A binder for this site on an ArsR family transcriptional regulator from Microbacterium faces a mixed chemical problem. Arginines and acidic side chains lie among small nonpolar patches, spread over helices, strands and loops. Covering those patches means also finding partners for the charges beside them.

Target sequence: MSAHEDKDESDDLVFKALASATRRRILDILKAESCSTGRLCEQFPDLDRTTVLQHLRVLERAELVTGRRVGRERRLALAPLPIKRIHDRWIGEYARAAVELLDSL

Starting nanobody (VHH): EVQLVESGGGLVQPGGSLRLSCAASGYTYSIDYTGWYRQAPGKGREFVAAIYSSGNTQYADSVKGRFTISRDNSKNTVYLQMNSLRAEDTAVYYCAAYDDYDPYKEYWGQGTQVTVSS

The predicted pose of the binder on its target:
Amino acid sequence: MSAHEDKDESDDLVFKALASATRRRILDILKAESCSTGRLCEQFPDLDRTTVLQHLRVLERAELVTGRRVGRERRLALAPLPIKRIHDRWIGEYARAAVELLDSL
Amino acid sequence: EVQLVESGGGLVQPGGSLRLSCAASGYTYSIDYTGWYRQAPGKGREFVAAIYSSGNTQYADSVKGRFTISRDNSKNTVYLQMNSLRAEDTAVYYCAAYDDYDPYKEYWGQGTQVTVSS
């Protein structure tokens, strides 16, 4: 596959991962503080553990969350670089267009 | 590895009570979550109740107020007290455990049958 197609597939994973309120909430929690899987699951009292784990798998495939084993637990952390790449490639350019429109008014 | 053994199932009349037990053995040091799931014939497995190592509990809406999950750490056993049983509670009940060290690895018991019938 070409390098351009690899980037498109990587971007698709990030966009798909971000297209869930639950997954965005997980990212906000991990932005504030890393935690174990159990402590993350407790933040979602209306979802069982297997449902939260399914969301976590999507975030890990998108490389938005990483885990490291520490003592008796696996600690989760936000990996923000894929978000910055989406911002730089897709969001920032469109925001500049909107700023330019407002300035022309 | 962790092994889970359920017990306490049986036949009971509507309105009756049963207490299920899930006894854990093996390397249980990192177990953070123990839950009960049930599966009726021809249906998918559904969540019933869970208890975290923190002591926090979680219940499906269909069982709130009727079922109580608890833990006896001295026996490595989690209990499900089922009161006010109804015909729709008839299912095989499975206990499951997850740990925080390898959170995607699942431990399941063999199941125990609960039948609520006149």

Residues are numbered sequentially along each chain, not by an antibody scheme. All structures and outcomes here are computational predictions, and none comes from an assay. Each variant is built on and compared with the reference, the best design so far. Replacements are always in the binder.

## Variant 1: Y52Q

Y52Q in CDR2 scores below the starting design. The tyrosine lies against the target's C41 and E42, whereas the glutamine variant cannot be placed with confidence. Losing the ring's broad surface may be the cost in this background.

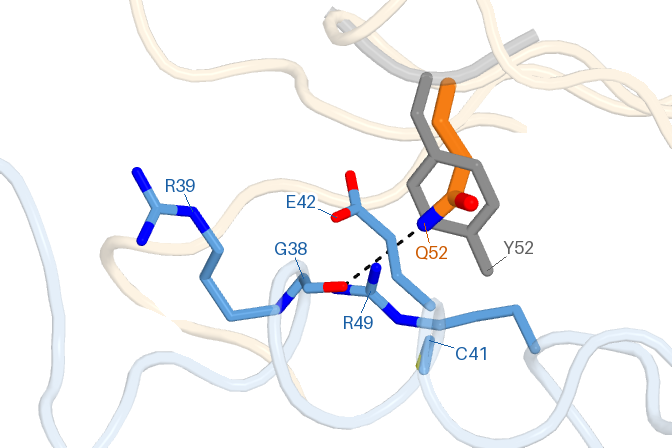
Y52Q near target C41 and E42, with the old side chain in gray, the new one in orange and target residues in blue. Only one of the repeated predictions is pictured each time, with dashes for its possible hydrogen bonds; the description keeps to bonds found in a majority of the models.

## Variant 2: Y33I

Y33I in CDR1 is predicted to destabilize the complex greatly. Y33 rests against the target's R49, and with isoleucine no reliable binding mode emerges. A flat ring probably suits the long arginine side chain better than a short, branched group does.

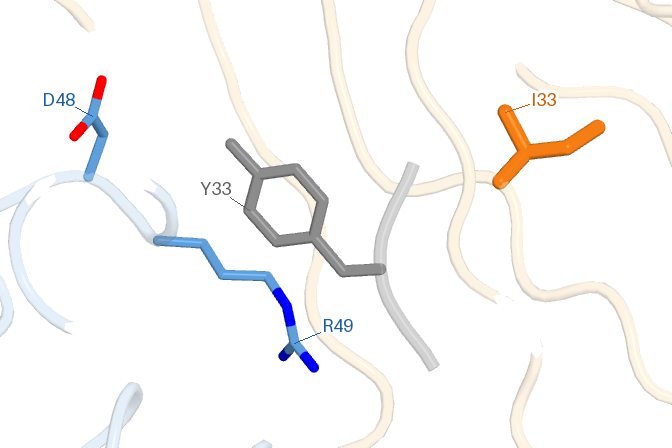
Y33I overlaid on the reference pose, beside target D48 and R49.

## Variant 3: Y52Q/D102E

Combining Y52Q with D102E in CDR3 scores above the reference. Q52 touches the target's E42 but not C41, and the longer E102 keeps the salt bridge to target R69. Elsewhere, binder Y33 gains a hydrogen bond to the backbone of target R49, and framework Y37 engages target D48 and T50. Binder D32 loses its salt bridge to target R39.

Since Y52Q alone scores lower, the gain appears to require D102E, although that replacement is not tested by itself. Both are carried forward.

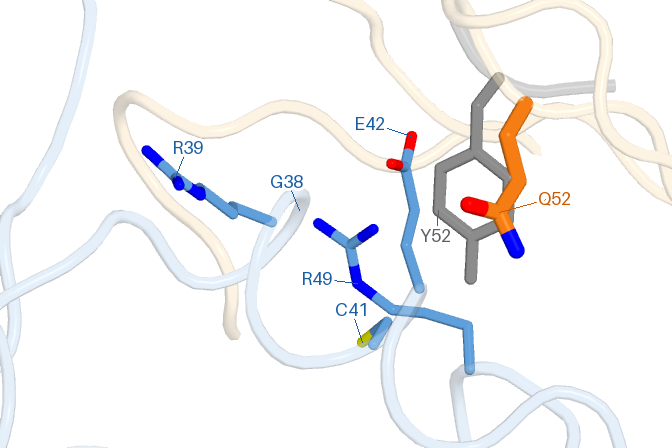
Y52Q in this variant, near target C41 and E42.

## Variant 4: Y98F/Y101W

The CDR3 pair Y98F/Y101W falls far below the reference. Y98 contacts the target's R49, T50 and L53, while Y101 lies along target R69 and R72 and hydrogen bonds to R69 through its own backbone. Both positions stay aromatic, yet the pose becomes uncertain. This variant alone cannot show which replacement is responsible.

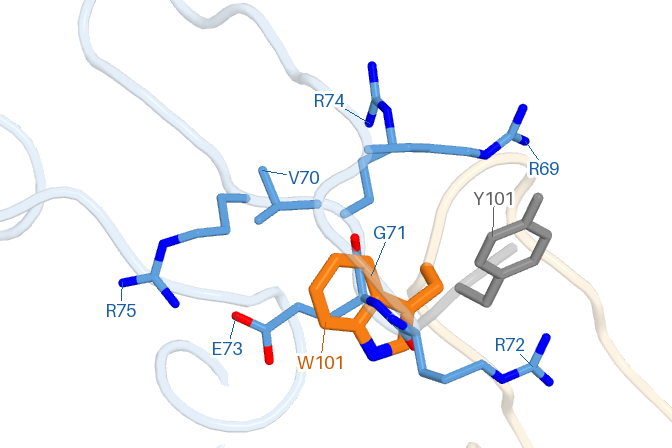
Y101W overlaid on the reference pose, near target R69 and R72.

## Variant 5: Y98L

With Y98L, the predicted complex is strongly destabilized, and no dependable pose remains. Leucine is hydrophobic but lacks the reach and flat face of a ring, which may be needed to span the target's R49, T50 and L53.

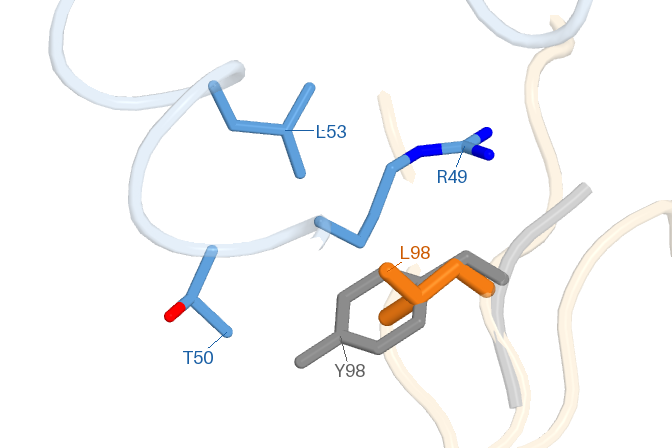
Y98L overlaid on the reference pose, beside target R49, T50 and L53.

## Variant 6: D32G

D32G in CDR1 scores far below the reference. By this stage D32 forms a salt bridge with the target's R49, and the glycine variant has no well-defined placement. Glycine removes the charge and allows more backbone freedom, either of which could hurt.

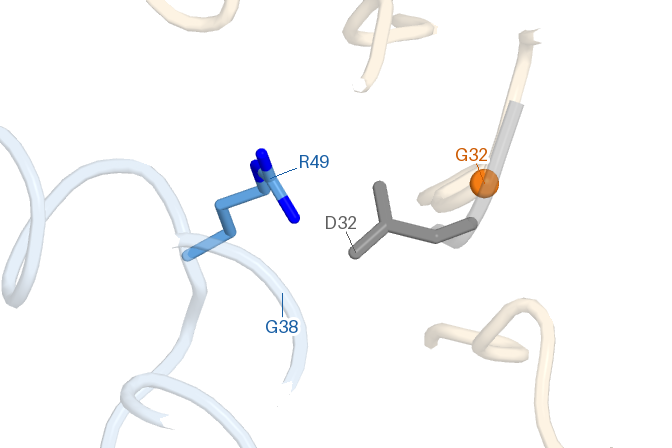
D32G near target G38 and R49.

## Variant 7: Q52Y/Q58Y

In CDR2, Q52Y/Q58Y is predicted to destabilize the complex. The restored Y52 covers the target's G38, C41 and E42. Y58 rests on target P45 and hydrogen bonds to the backbone of target E42, giving up the glutamine's bonds to the backbone of target P45 and L47.

Binder Y33 and D99 also lose hydrogen bonds to target R49. The added aromatic contact may come at the expense of the fit around that arginine, though neither replacement can be singled out.

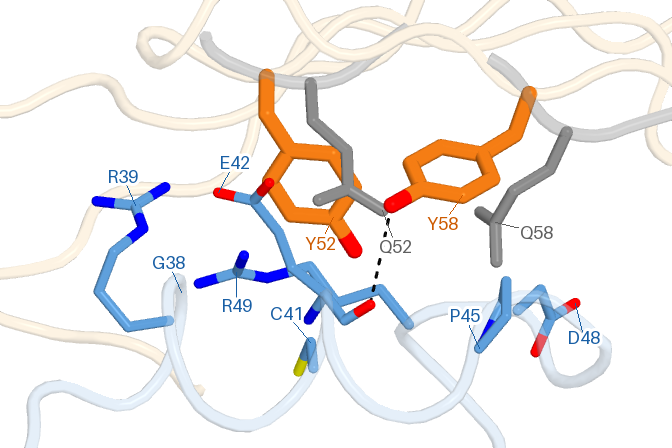
Q52Y/Q58Y near target C41, E42 and P45.

## Variant 8: Y98F

Y98F on its own is predicted to stabilize the complex, and it joins the reference. Phenylalanine keeps the contacts with the target's R49, T50 and L53. Binder Y33 now reaches target C41, although binder D99 loses its backbone hydrogen bond to target R49 and D100 its salt bridge to it.

The ring apparently does the work here, and dropping the hydroxyl may avoid confining a polar group near a leucine. The result also points to Y101W as the likely liability in variant 4.

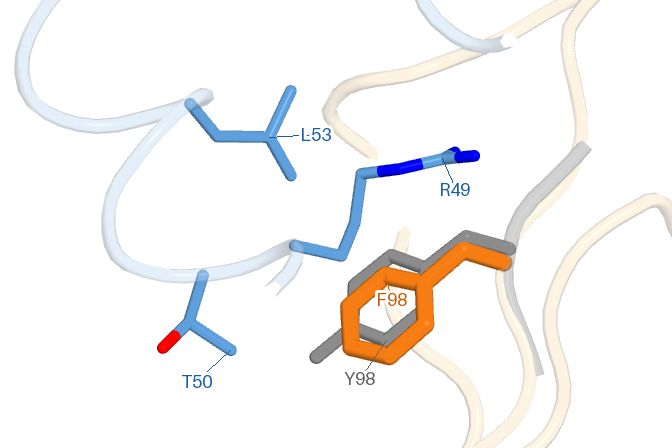
Y98F beside target R49, T50 and L53.

## Variant 9: Y101N/P103L

Y101N/P103L in CDR3 scores well below the reference, by a large margin. N101 hydrogen bonds to the backbone of the target's R72 but gives up the ring's contact with R69 and R72. L103 keeps the proline's contact with target T37 and trades target R74 for L53 and L76. These new nonpolar contacts seem unable to offset the losses, which extend to binder Y33 and Q52.

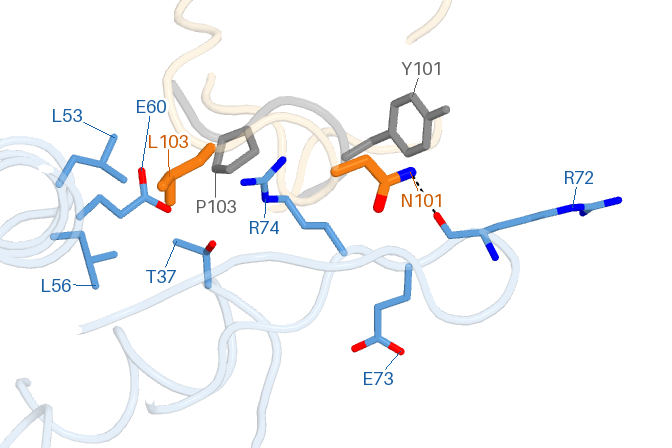
Y101N/P103L near target T37, L53, R72 and R74.

## Variant 10: P103L

Taken alone, P103L is also predicted to be strongly destabilizing, and the binder's position becomes unclear. P103 sits against the target's T37 and R74. Proline restricts the backbone, so it may hold CDR3 in shape as well as fitting this space.

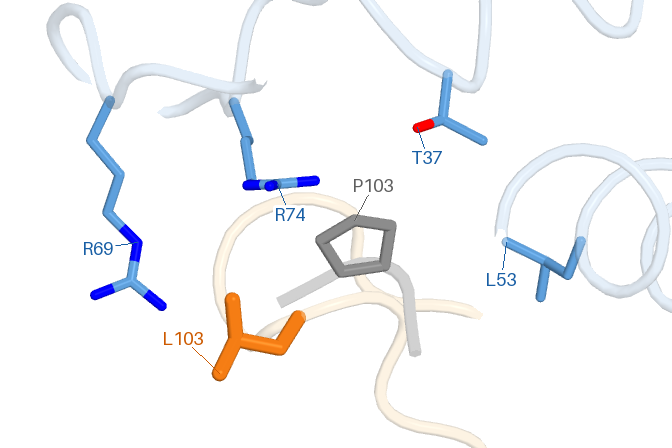
P103L overlaid on the reference pose, near target T37 and R74.

## Variant 11: Y101S

Y101S scores below the reference. Where tyrosine lies along the target's R69 and R72, serine only grazes R72, E73 and R74. Binder Q52 and S54 lose contact with target E42, and binder D32 moves unfavorably close to that like charge. Removing the ring seems to shift the binder well beyond the replaced residue.

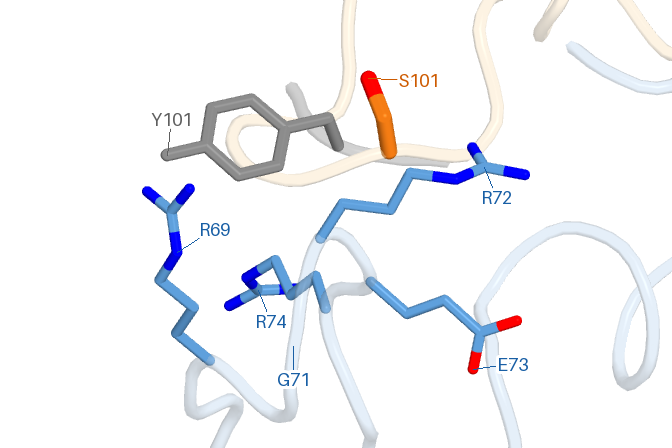
Y101S near target R69, R72, E73 and R74.

## Variant 12: Y33F/D100S

A large drop in predicted stability follows Y33F/D100S. In the reference, Y33 touches the target's C41 and R49 and hydrogen bonds to the R49 backbone. D100 in CDR3 hydrogen bonds to target S36 and the backbone of G38, and pairs backbone to backbone with target R74.

Serine would relieve the like-charge approach to target E73, but the variant finds no convincing pose. Both replacements remove hydrogen-bonding groups, so either could be responsible.

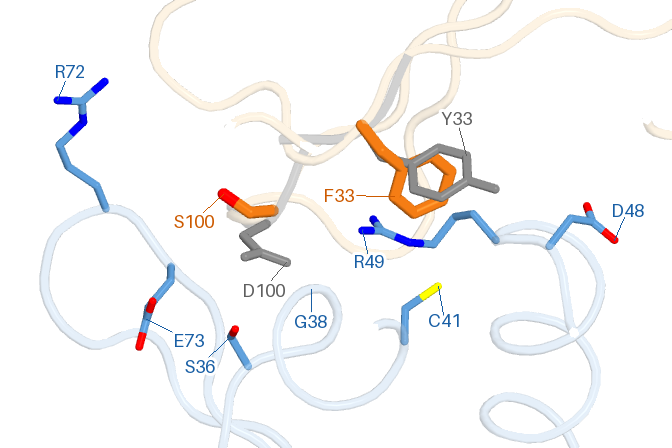
Y33F/D100S overlaid on the reference pose, near target S36, G38, R49 and E73.

## Variant 13: Y104V

Y104V in CDR3 lands far below the reference, with an unresolved binding mode. Y104 lies across the target's L53, R57 and E60 and hydrogen bonds to E60. Valine is probably too short to cover this helical surface, and it has no polar tip.

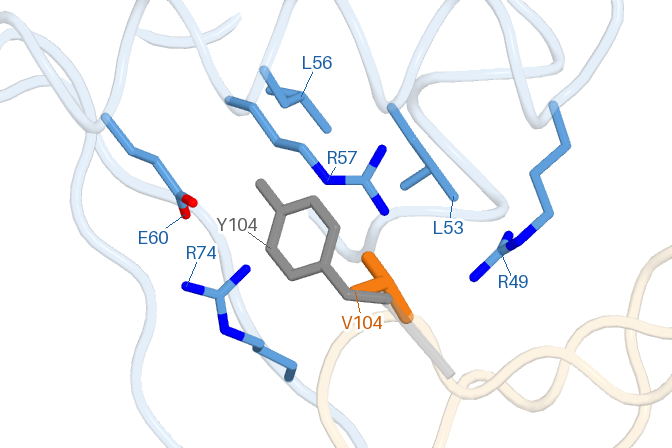
Y104V near target L53, R57 and E60.

## Variant 14: Y104A

Y104A is likewise predicted to destabilize the complex severely, leaving its geometry in doubt. Alanine offers even less surface to the target's L53 and R57, and no partner for E60. The two replacements suggest a need for tyrosine here, without separating the value of its ring from that of its hydroxyl.

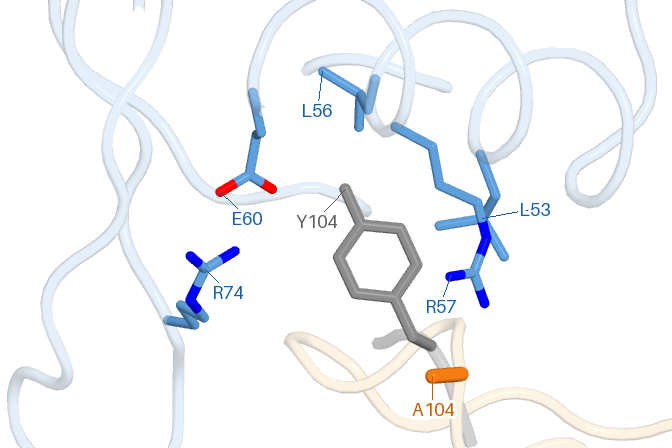
Y104A overlaid on the reference pose, near target L53, R57 and E60.

## Variant 15: D100I/Y101S

D100I/Y101S scores far below the reference. Isoleucine cannot make the aspartate's side-chain hydrogen bonds to the target's S36 and G38, and serine again removes the ring beside target R69 and R72. Y101S alone costs less and retains a pose, whereas this variant has no trustworthy one, suggesting that D100I adds its own penalty.

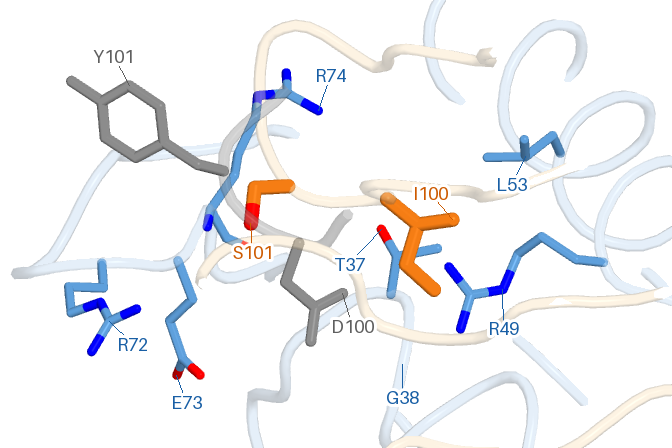
D100I/Y101S overlaid on the reference pose, near target G38, R72 and E73.

## Variant 16: S30D

S30D in CDR1 scores above the reference and is kept. S30 only brushes the target's R72, and D30 makes no persistent contact with the target. Elsewhere, binder D100 regains its salt bridge to target R49, binder Y33 reaches target D48, and binder Y104 hydrogen bonds to the backbone of target L56.

Direct contacts at position 30 do not explain the gain. Longer-range attraction to the target's arginines is one possibility.

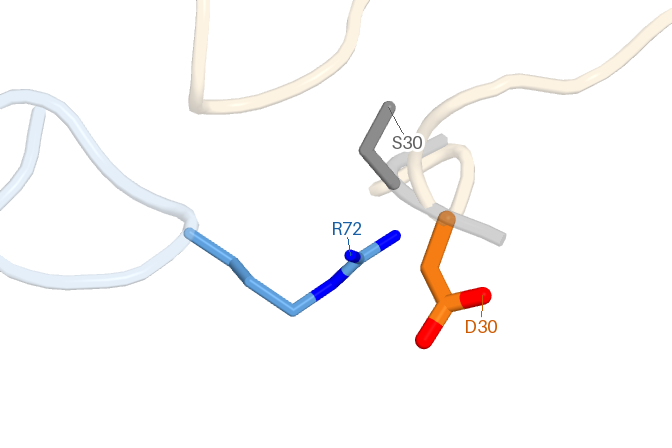
S30D near target R72.

## Variant 17: T28K/Y101R

T28K/Y101R, in CDR1 and CDR3, is predicted to be greatly destabilizing. The backbone of T28 hydrogen bonds to the target's R72, and Y101 rests on target R69 and R72. The variant has no credible pose. Both replacements bring positive charge toward arginines, so repulsion is plausible, but so is a penalty for losing the ring.

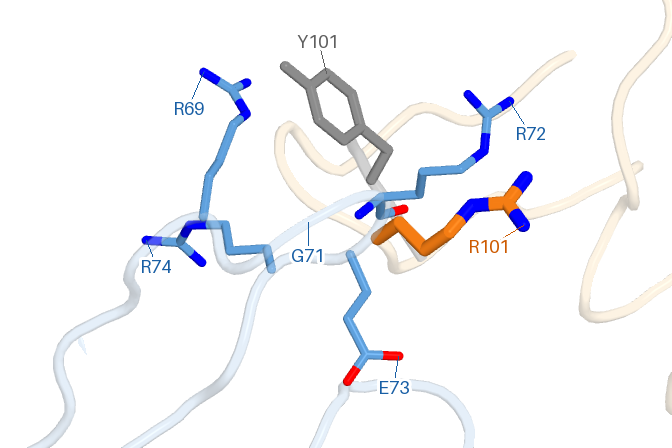
Y101R overlaid on the reference pose, near target R69 and R72.

## The resulting design

The best design is variant 16, which carries S30D/Y52Q/Y98F/D102E. It scores far above the starting nanobody, and its interface is predicted with confidence.

Final sequence: EVQLVESGGGLVQPGGSLRLSCAASGYTYDIDYTGWYRQAPGKGREFVAAIQSSGNTQYADSVKGRFTISRDNSKNTVYLQMNSLRAEDTAVYYCAAFDDYEPYKEYWGQGTQVTVSS

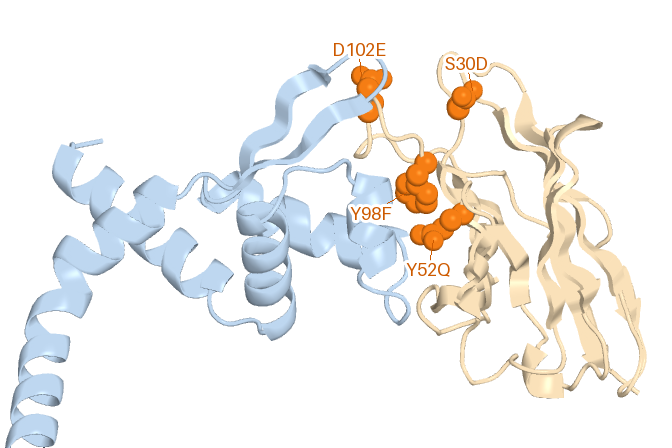
The final complex, with the target in pale blue, the binder in pale orange and the side chains that differ from the start as orange spheres.

The predictions favor a binder that surrounds the target's R49 with rings and acids: tyrosine at 33, phenylalanine at 98, and aspartates at 32 and 100. Binder D100 also hydrogen bonds to target S36 and G38, and seems worth keeping despite nearby target E73. The rest of CDR3 is best served by Y101 against target R69 and R72, P103 against T37 and R74, and Y104 along the helix bearing L53, R57 and E60.

Around this core, binder S54 and Q58 hydrogen bond to target E42 and the adjacent loop backbone, while framework Y37 and F47 meet target D48. Aspartate is favored at binder position 30, and Q52 and E102 are supported as a pair, although none of these makes a steady contact in the final model.

The predictions argue against replacing the rings at 33, 98, 101 and 104 with small or aliphatic side chains, removing the acids at 32 and 100, or exchanging P103 for leucine. Less directly, they also disfavor tryptophan at 101 and added positive charge near the target's R69 and R72.